The target was a DUF1905 domain-containing protein from Microbacterium, with this sequence: MADPRLEVYRRDQVYPVRMIIEFDGDVFRWDAREDSAWFFTAVPPELSEEIREIPRPYRGFGSVRVRAQIGGSEWSTSIFPGSSGSYVLPLKKKVRDAESLVEGGPVSVRLEVLDG

The starting antibody Fv, with heavy (HC) and light (LC) chains each numbered sequentially: VH: DVQLQESGPSLVKPSQTLSLTCSVTGDEEAKLGASWIRKFPGNRLEYMGYVQLDGIAKYNPSLKSRISITRDTSKNQYYLDLNSVTTEDTATYYCANIDFEYWGQGTLVTVSA VL: DIVLTQSPATLSVTPGNSVSLSCRASQSIRNYLHWYQQKSHESPRLLIKAASTLESGIPSRFSGSGSGTDFTLSINSVETEDFGMYFCQQLSSFPTTFGGGTKLEIK

A model of the two together, with the target as the first chain:
Amino acid sequence: MADPRLEVYRRDQVYPVRMIIEFDGDVFRWDAREDSAWFFTAVPPELSEEIREIPRPYRGFGSVRVRAQIGGSEWSTSIFPGSSGSYVLPLKKKVRDAESLVEGGPVSVRLEVLDG
Amino acid sequence: DVQLQESGPSLVKPSQTLSLTCSVTGDEEAKLGASWIRKFPGNRLEYMGYVQLDGIAKYNPSLKSRISITRDTSKNQYYLDLNSVTTEDTATYYCANIDFEYWGQGTLVTVSA
Amino acid sequence: DIVLTQSPATLSVTPGNSVSLSCRASQSIRNYLHWYQQKSHESPRLLIKAASTLESGIPSRFSGSGSGTDFTLSINSVETEDFGMYFCQQLSSFPTTFGGGTKLEIK
């Protein structure tokens, strides 16, 4: 069975391509040795590859607009290709506070890719 | 109410380094990265490059050996350094957010002996 | 780099008339093109995204069309506030590039 956290519509359908993914990840800081106000979670490599294949306008360093949902928080943001090639999702303070996210802790994420 | 603002010197001598700062205020979504763009006399626009929130930057190949774009996330500032300038680097310099929806006011930099 | 050629370089128009501005790409960029307005002493203002999508807050007299290599910005019933420079930008490949601009001026 297909991964229940991955929904991909075929591009040969009459309707527009749409991608919604769900995944579990860990909360981490940009380079643990830096004092940063920003935290992230990584989109799994296989899902990152699927997102990369969606045709879309080039923006900055190939960032992708998404609608993110974690618990009761839902917001629009961008994911970025990290140094490993997997996309990273920034976890802003407002969301971390509302959803009790902590460094090294788990997070369950739903992303809808908006460019496409 | 997103705002971007460029600051730095208005006059730079040839062979020096041009250093500019972009300060960003407003929604956190506007602070995910910044681009630098310049407009030459005669209205030609040139994209210079960007830096994203995690510090990864990419530069126009036309500038690759001379340009550095960095950021300080604690100050919400993005920096442009352009080395070894000549009079041909005289331009109005802009910073913009990742989506090009918000631009700074621009700052004119003149390179003159 | 992808070259964008805008024409005409200058377009003189009496307010109330309609105009079309051309942007031509050196290779297909699909619909990955933005249009900007820049008035004297101001920053560029995003008008149209993805060839035809009107940016929030932009008057409906502005519209964009085209795909591939040939694109058009249309202004229906030009108003005095519309005079200034217009630029196109391709977002198909890095580095993003801009056209040389069209100056829209009062006749």

All structures and binding effects here are computed predictions that only experiments could confirm.

## Variant 1: HC 29, 52 and 54

The first variant combined HC Glu29Tyr, Gln52Tyr and Asp54Ile. Glu29 had hydrogen-bonded to target Thr77 and formed a salt bridge with Lys92. Gln52 had touched target Phe61 and Phe80 and bonded to the Pro81 backbone, while Asp54 had bonded through its own backbone to target Trp30.

Applied to the starting design, these replacements were predicted to disfavor binding strongly. No reliable complex emerged. Exchanging three polar side chains for bulky ones may have disturbed too much at once, and the starting design remained the current lead.

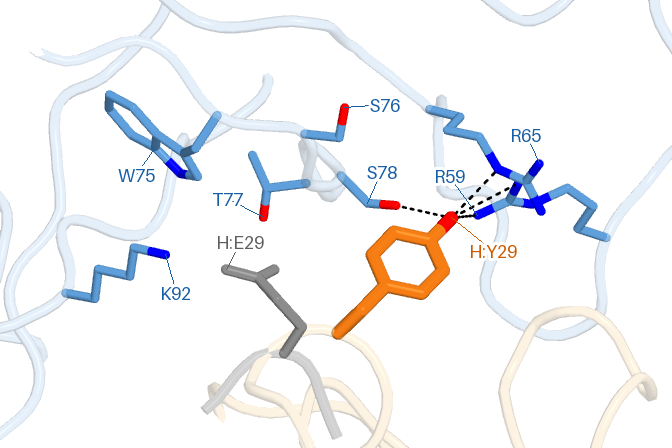
HC Glu29Tyr near target Thr77 and Lys92, with the old side chain gray, the new one orange and the target's residues blue. Dashes in these pictures mark polar contacts in a single prediction; the text follows the consensus of the predictions, so the two can differ.

## Variant 2: HC 50, 54 and 99

Next came HC Tyr50Leu, Asp54Ser and Asp99Glu. Tyr50 had rested on target Gly60 and Phe61, Asp54 had met Trp30, and Asp99 had paired with Arg59.

The modelled bond with the target was weaker than in the current lead. Leu50 kept both neighbors, and Ser54 touched Trp30 without the hydrogen bond. Glu99 retained the salt bridge and also reached target Arg65 and Ser78, but HC Ile98 left Phe80. Losing the ring at HC 50 may have mattered, though nothing isolated it.

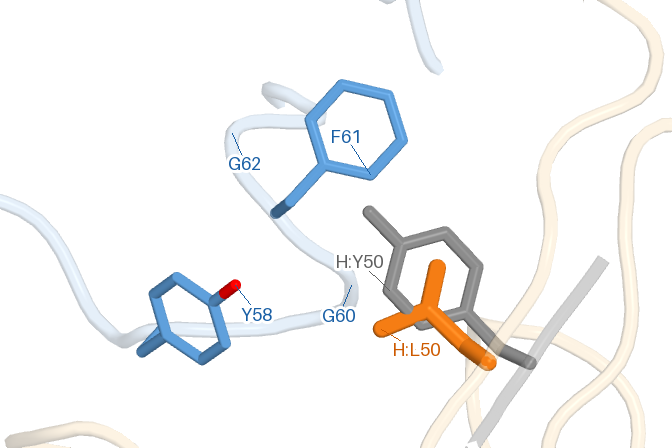
HC Tyr50Leu beside target Tyr58, Gly60 and Phe61.

## Variant 3: HC 29 and 58, LC 91

This variant carried HC Glu29Ser, HC Lys58Val and LC Leu91Ser. Glu29 had engaged target Thr77 and Lys92, and Lys58 had touched Phe61. Leu91 had leaned on target Tyr58, with a hydrogen bond joining their backbones.

What the trio produced was much weaker predicted binding, with no dependable placement on the target. All three side chains became shorter, which plausibly removed support at several sites together.

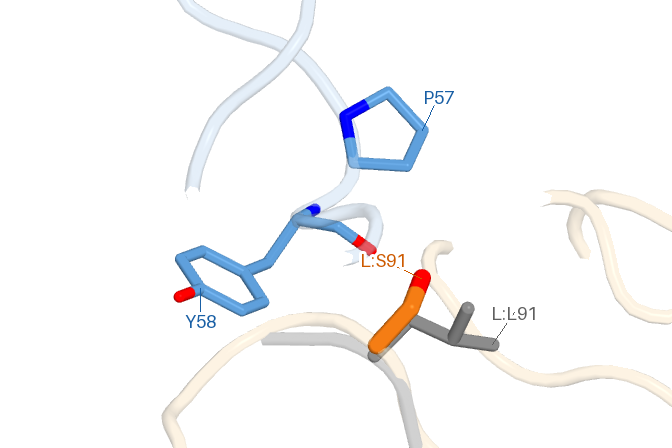
LC Leu91Ser near target Pro57 and Tyr58, with the variant laid onto the earlier design's pose.

## Variant 4: HC 28, 29 and 98

HC Glu28Met, Glu29Asn and Ile98Lys were tried together. Glu28 had touched target Trp38 and Lys92, Glu29 had held Thr77 and Lys92, and Ile98 had sat against Phe80.

If these went ahead, the current lead was expected to remain by far the better binder. The arrangement of the complex became uncertain. Removing two acids and adding a lysine probably suited this arginine- and lysine-bearing surface poorly.

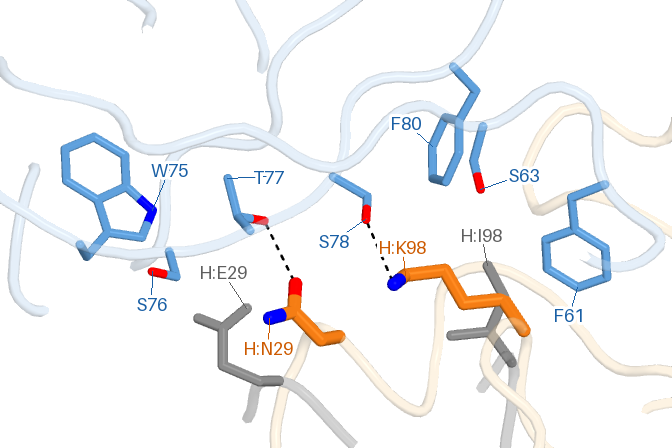
HC Ile98Lys and Glu29Asn, with target Phe61, Thr77, Ser78 and Phe80.

## Variant 5: LC 91

LC Leu91Val shortened the side chain that had rested against target Tyr58.

For this replacement, the model expected binding to hold about steady. Val91 lost the side-chain contact but preserved the backbone hydrogen bond, suggesting that the backbone did the more useful work. The lead kept its leucine.

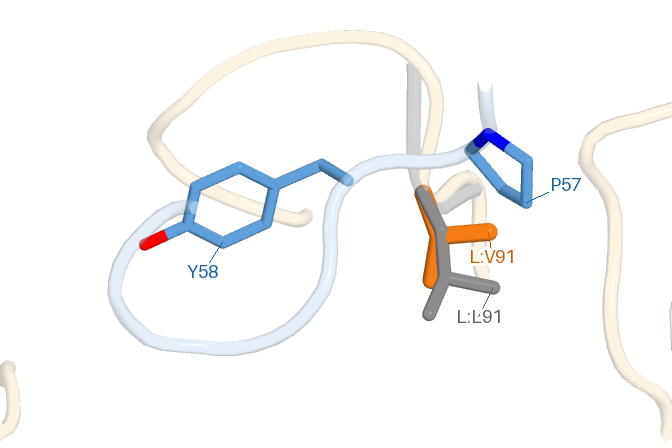
LC Leu91Val beside target Pro57 and Tyr58.

## Variant 6: HC 98

HC Ile98Arg put a long, charged side chain where isoleucine had touched target Phe80.

The short version was likely worse binding. Arg98 traded Phe80 for target Phe61 and a hydrogen bond to Ser78, and HC Asp99 gained a salt bridge with Arg65. Those additions did not pay off, perhaps because the new positive charge sat close to the target's own arginines.

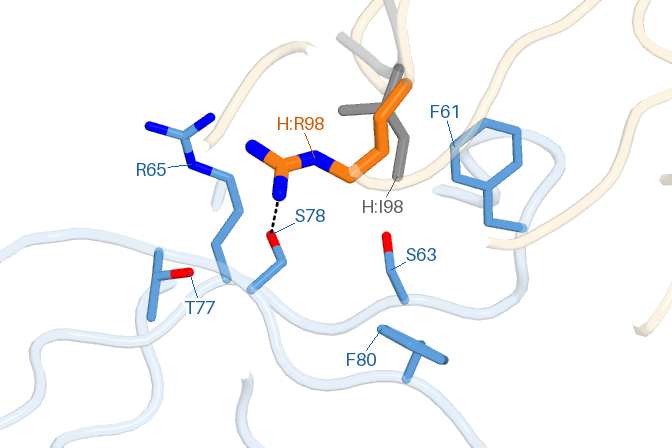
HC Ile98Arg among target Phe61, Arg65, Ser78 and Phe80.

## Variant 7: LC 32

LC Tyr32Lys replaced a ring that had covered target Arg56 and Pro57 and hydrogen-bonded to the Arg56 backbone.

Applied to the current lead, it was computed to disfavor binding heavily, and no trustworthy pose was found. Aromatic rings stack well on proline. A flexible lysine probably offered a poorer surface while bringing positive charge to an arginine-rich loop.

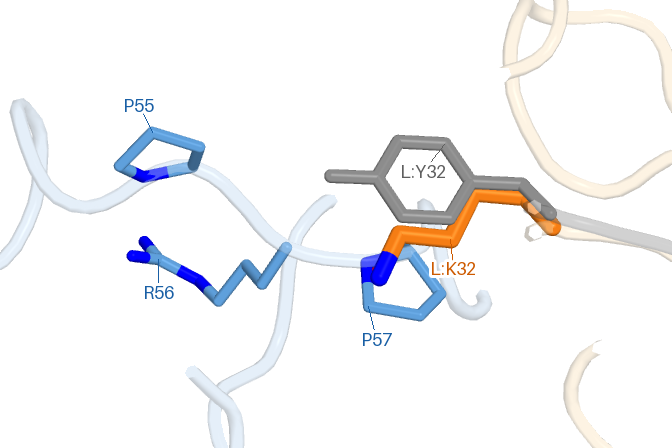
LC Tyr32Lys near target Pro55, Arg56 and Pro57, with the variant laid onto the earlier design's pose.

## Variant 8: HC 50 and 54, LC 32

Here HC Tyr50Trp and Asp54Tyr accompanied LC Tyr32Leu. The original residues had contacted target Gly60 and Phe61, Trp30, and Arg56 and Pro57, respectively.

The predicted bond with the target was weaker than the current lead's. Trp50 kept the same partners. Tyr54 reached widely, touching target Trp30, Phe40 and Val88 and bonding to the backbone from Phe80 to Gly82. Leu32 retained only Pro57. That loss may have outweighed the gains, or the larger HC rings may have fitted with strain.

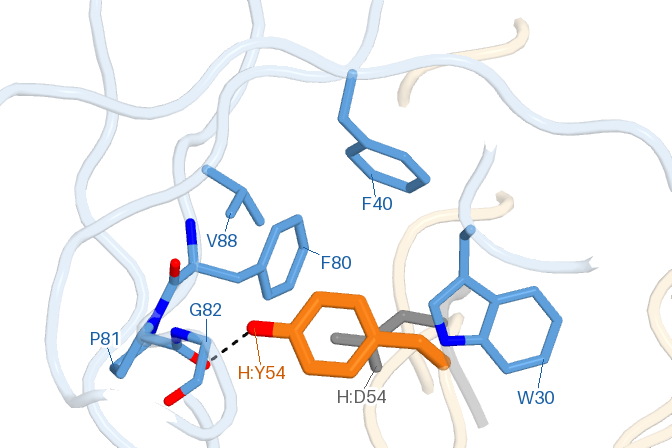
HC Asp54Tyr among target Trp30, Phe40, Phe80 and Val88.

## Variant 9: HC 52, 53 and 98

This round joined HC Gln52Phe, Leu53Ile and Ile98Asn. Gln52 had met target Phe61, Phe80 and the Pro81 backbone. Leu53 had touched target Trp38 and Phe40, and Ile98 had touched Phe80.

What these produced was tighter predicted binding, and all three entered the new lead. Phe52 settled against target Phe80 and Val88, while Ile53 kept only Trp38. Asn98 hydrogen-bonded to target Ser63 and the backbones of Gly60 and Phe61. A ring on the hydrophobic patch and a small amide by the exposed loop backbone both made chemical sense, but their contributions could not be separated.

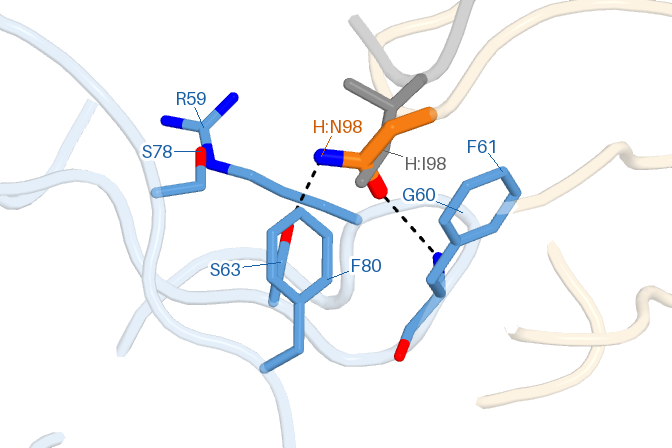
HC Ile98Asn with target Gly60, Phe61, Ser63 and Phe80.

## Variant 10: HC 31, 50 and 54

The replacements were HC Lys31Arg, Tyr50Asn and Asp54Ala. Lys31 had only grazed target Trp38. Tyr50 had covered target Gly60 and Phe61 and bonded to the latter's backbone, and Asp54 had touched Trp30.

If these went ahead, the current lead was predicted to stay the better binder. Arg31 met Trp38, Asn50 bonded to the Gly60 backbone and Ala54 added target Phe40. However, the pose shifted, and HC Asn98 lost its bonds to Phe61 and Ser63, a plausible source of the decline.

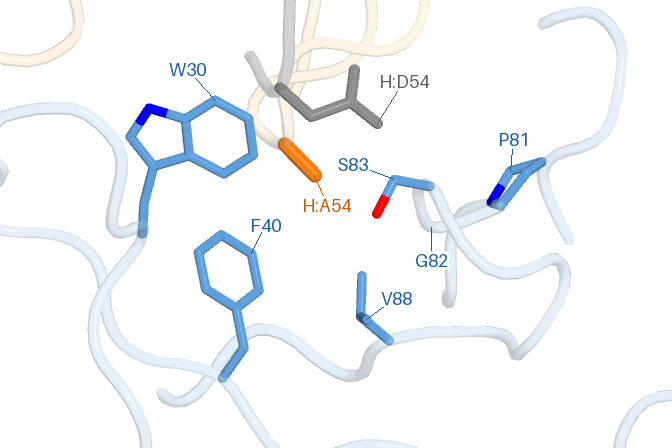
HC Asp54Ala near target Trp30 and Phe40.

## Variant 11: LC 92

LC Ser92Trp placed a large ring where serine had made no consistent contact with the target.

The model expected binding to fall. Trp92 merely brushed target Pro57 and Tyr58. LC Tyr32 lost its bonds to the target's Pro55 and Arg56 backbones, and HC Lys58 lost its bond to Tyr58. In this setting, the ring seemed to disturb its surroundings without finding a seat.

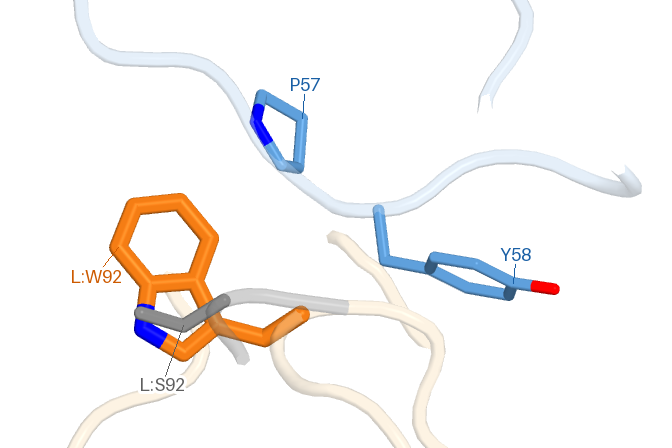
LC Ser92Trp near target Pro57 and Tyr58.

## Variant 12: LC 91

LC Leu91Ile moved the branch point of a residue that had met target Tyr58 through both side chain and backbone.

In short, binding was likely about unchanged, and leucine stayed. Ile91 touched target Pro57 and kept the backbone bond to Tyr58. HC Tyr50 gained a bond to that tyrosine, while LC Tyr32 lost its bonds to the target backbone. As with valine, the exact aliphatic shape appeared to matter little.

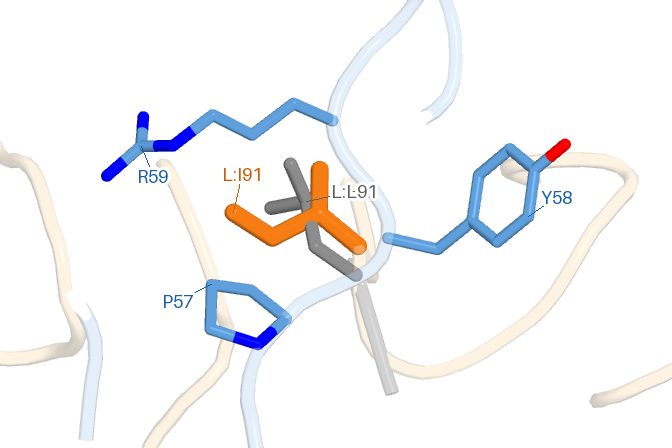
LC Leu91Ile beside target Pro57, Tyr58 and Arg59.

## Variant 13: HC 35

HC Ser35Asp introduced a charge where serine had lightly touched target Gly60 and Phe61.

Applied to the current lead, it was predicted to disfavor binding. Asp35 pressed against Phe61, while HC Tyr47 and Tyr50 lost contact with Gly60. Despite gains elsewhere, enclosing a carboxylate beside a hydrophobic ring was probably costly.

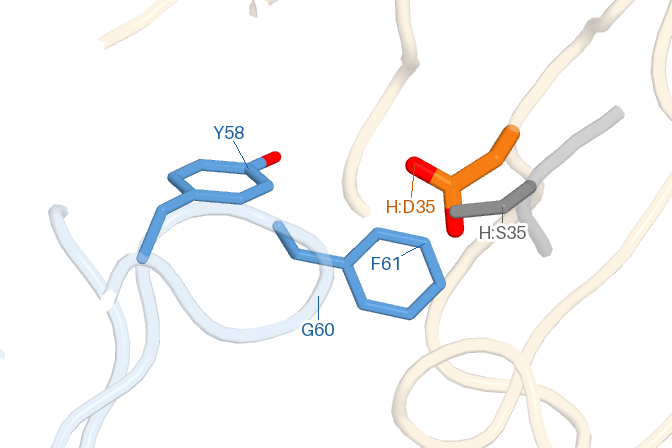
HC Ser35Asp near target Tyr58, Gly60 and Phe61.

## Variant 14: HC 100

HC Phe100Tyr added a hydroxyl to a ring that had lain against target Gly60.

The computed bond with the target was stronger than before, so this variant became the current lead. Tyr100 still touched only Gly60. HC Asn98 picked up target Phe80, but some bonds to the target's loop backbone disappeared. The contacts did not clearly explain the gain.

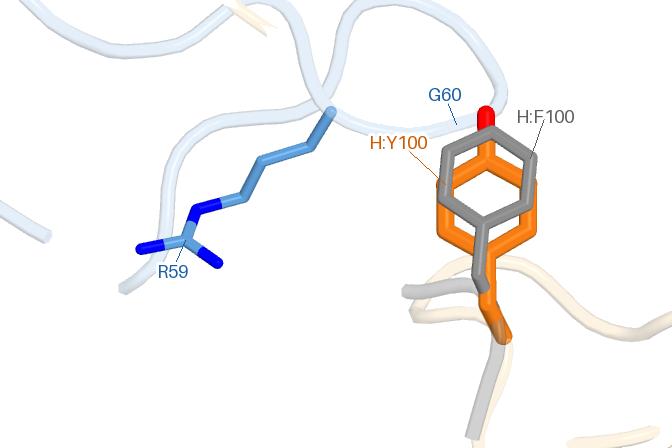
HC Phe100Tyr beside target Arg59 and Gly60.

## Variant 15: HC 50 and 99, LC 32

This variant combined HC Tyr50His, HC Asp99Glu and LC Tyr32Lys. Tyr50 had touched target Phe61, and Asp99 had skimmed Arg59, Ser63 and Arg65. Tyr32 had covered target Arg56 and Pro57 and bonded to the Pro55 and Arg56 backbones.

Together they produced far weaker predicted binding. His50 kept Phe61 and Glu99 bonded to Ser63, while Lys32 touched Pro57 and Tyr58 without hydrogen bonding. The lysine was the leading suspect, given its earlier result alone.

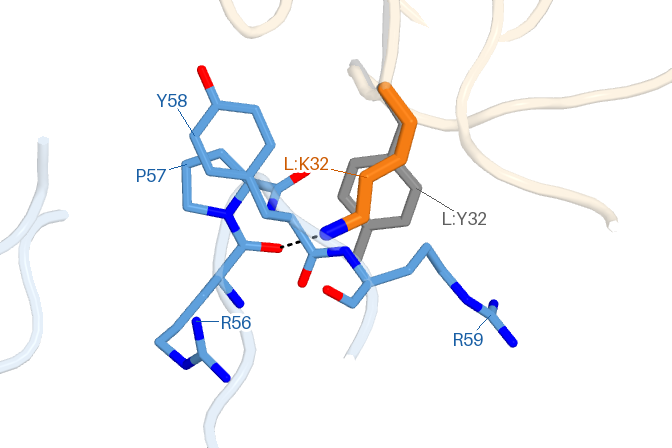
LC Tyr32Lys near target Arg56, Pro57 and Tyr58, with the old binder laid onto the new pose.

## Variant 16: HC 57 and 99, LC 92

HC Ala57Thr and Asp99Glu were paired with LC Ser92Trp. Neither Ala57 nor Ser92 had a lasting target contact, and Asp99 had only skirted target Arg59, Ser63 and Arg65.

If these went ahead, the current lead was expected to be outperformed, and all three were carried forward. Thr57 stayed clear of the target, while the longer Glu99 formed a salt bridge with Arg59. Trp92 now lay along target Pro55, Arg56 and Pro57 and bonded backbone to backbone with Tyr58. Since tryptophan alone had hurt an earlier lead, its fit apparently depended on the other changes.

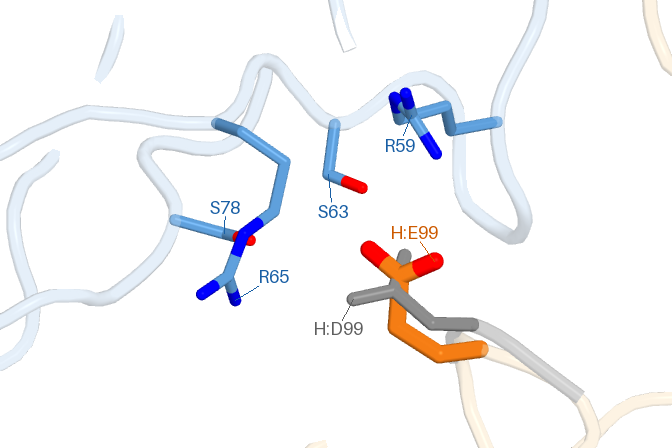
HC Asp99Glu near target Arg59, Ser63 and Arg65.

## Variant 17: HC 50, 54 and 98

Next were HC Tyr50Leu, Asp54Tyr and Asn98Leu. Tyr50 had engaged target Tyr58, Gly60 and Phe61, and Asp54 had touched Trp30 and bonded to the Ser83 backbone. Asn98 had touched target Phe80 and bonded to Ser63 and the Phe61 backbone.

The model expected binding to fall sharply and gave no credible complex. Neither leucine could supply the side-chain hydrogen bonds of its predecessor, which likely left the target loop poorly held.

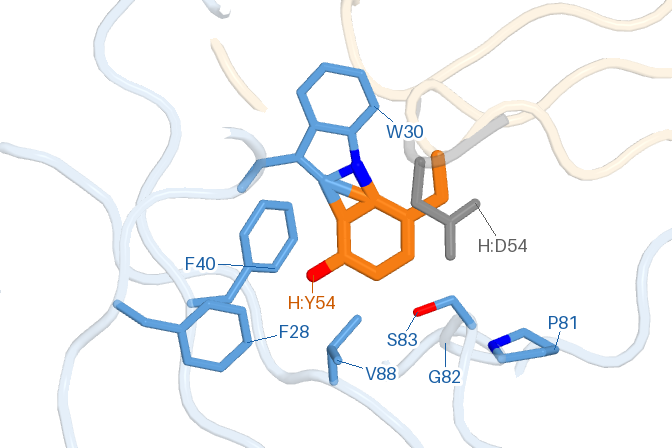
HC Asp54Tyr near target Trp30, Phe40 and Ser83.

## Variant 18: HC 52

HC Phe52His swapped out the ring that had nestled among target Phe61, Phe80 and Val88.

The short version was likely much worse binding. His52 kept both phenylalanines but lost Val88, and HC Tyr50, Asp54 and Asn98 each lost a bond to the target backbone. A smaller, more polar ring probably filled this hydrophobic site less well and loosened its neighbors.

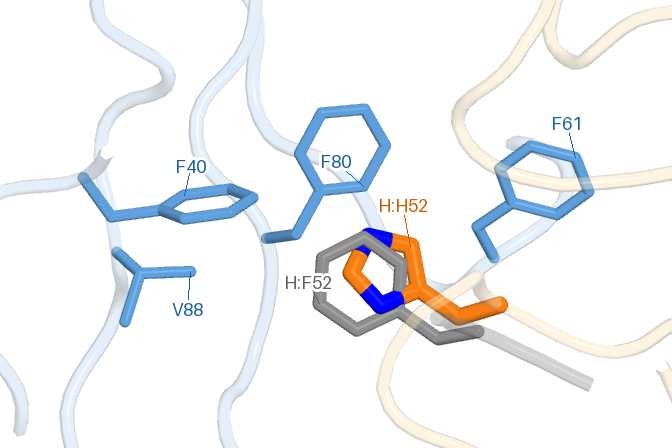
HC Phe52His among target Phe40, Phe61, Phe80 and Val88.

## What the target wanted

Variant 16 was the best overall, with a confidently modelled interface and far better predicted binding than the start. It carried HC Gln52Phe, Leu53Ile, Ala57Thr, Ile98Asn, Asp99Glu and Phe100Tyr, plus LC Ser92Trp.

Its sequence was: VH: DVQLQESGPSLVKPSQTLSLTCSVTGDEEAKLGASWIRKFPGNRLEYMGYVFIDGITKYNPSLKSRISITRDTSKNQYYLDLNSVTTEDTATYYCANNEYEYWGQGTLVTVSA VL: DIVLTQSPATLSVTPGNSVSLSCRASQSIRNYLHWYQQKSHESPRLLIKAASTLESGIPSRFSGSGSGTDFTLSINSVETEDFGMYFCQQLWSFPTTFGGGTKLEIK

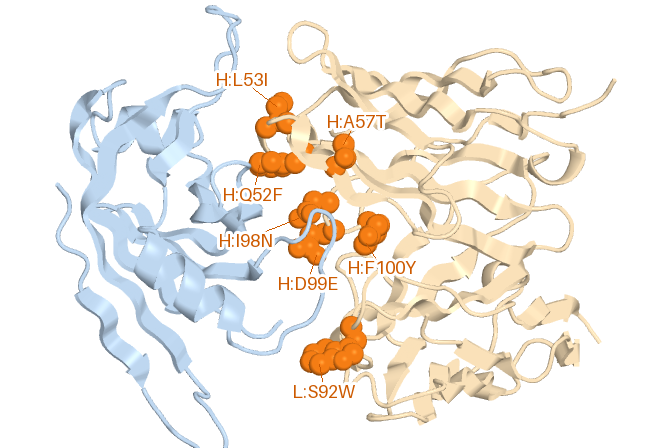
The final complex, with the target pale blue, the binder pale orange and side chains that differ from the start as orange spheres.

The predictions favored surrounding the target's Pro55 to Ser63 loop with aromatic rings and hydrogen bonds. Tyrosines at LC 32, HC 50 and HC 100 met Pro57, Phe61 and Gly60, respectively. A small amide at HC 98 and a glutamate at HC 99 suited Ser63 and Arg59, although both arrived in combinations. LC 91 accepted leucine, valine or isoleucine, each keeping the backbone bond to target Tyr58. Tryptophan at LC 92 fitted only alongside other changes.

On the neighboring hydrophobic patch, the predictions favored phenylalanine at HC 52 against target Phe80 and Val88, with HC Leu32 covering Trp38 and Phe40. HC Glu29 and Asp54 made polar contacts with target Thr77 and Ser83. Every variant replacing either of those acids, or HC Tyr50, fared worse, though none was tested alone.

The clearest things to avoid, by these predictions, were positive charge at LC 32 or HC 98, aspartate at HC 35, and histidine in the hydrophobic site at HC 52.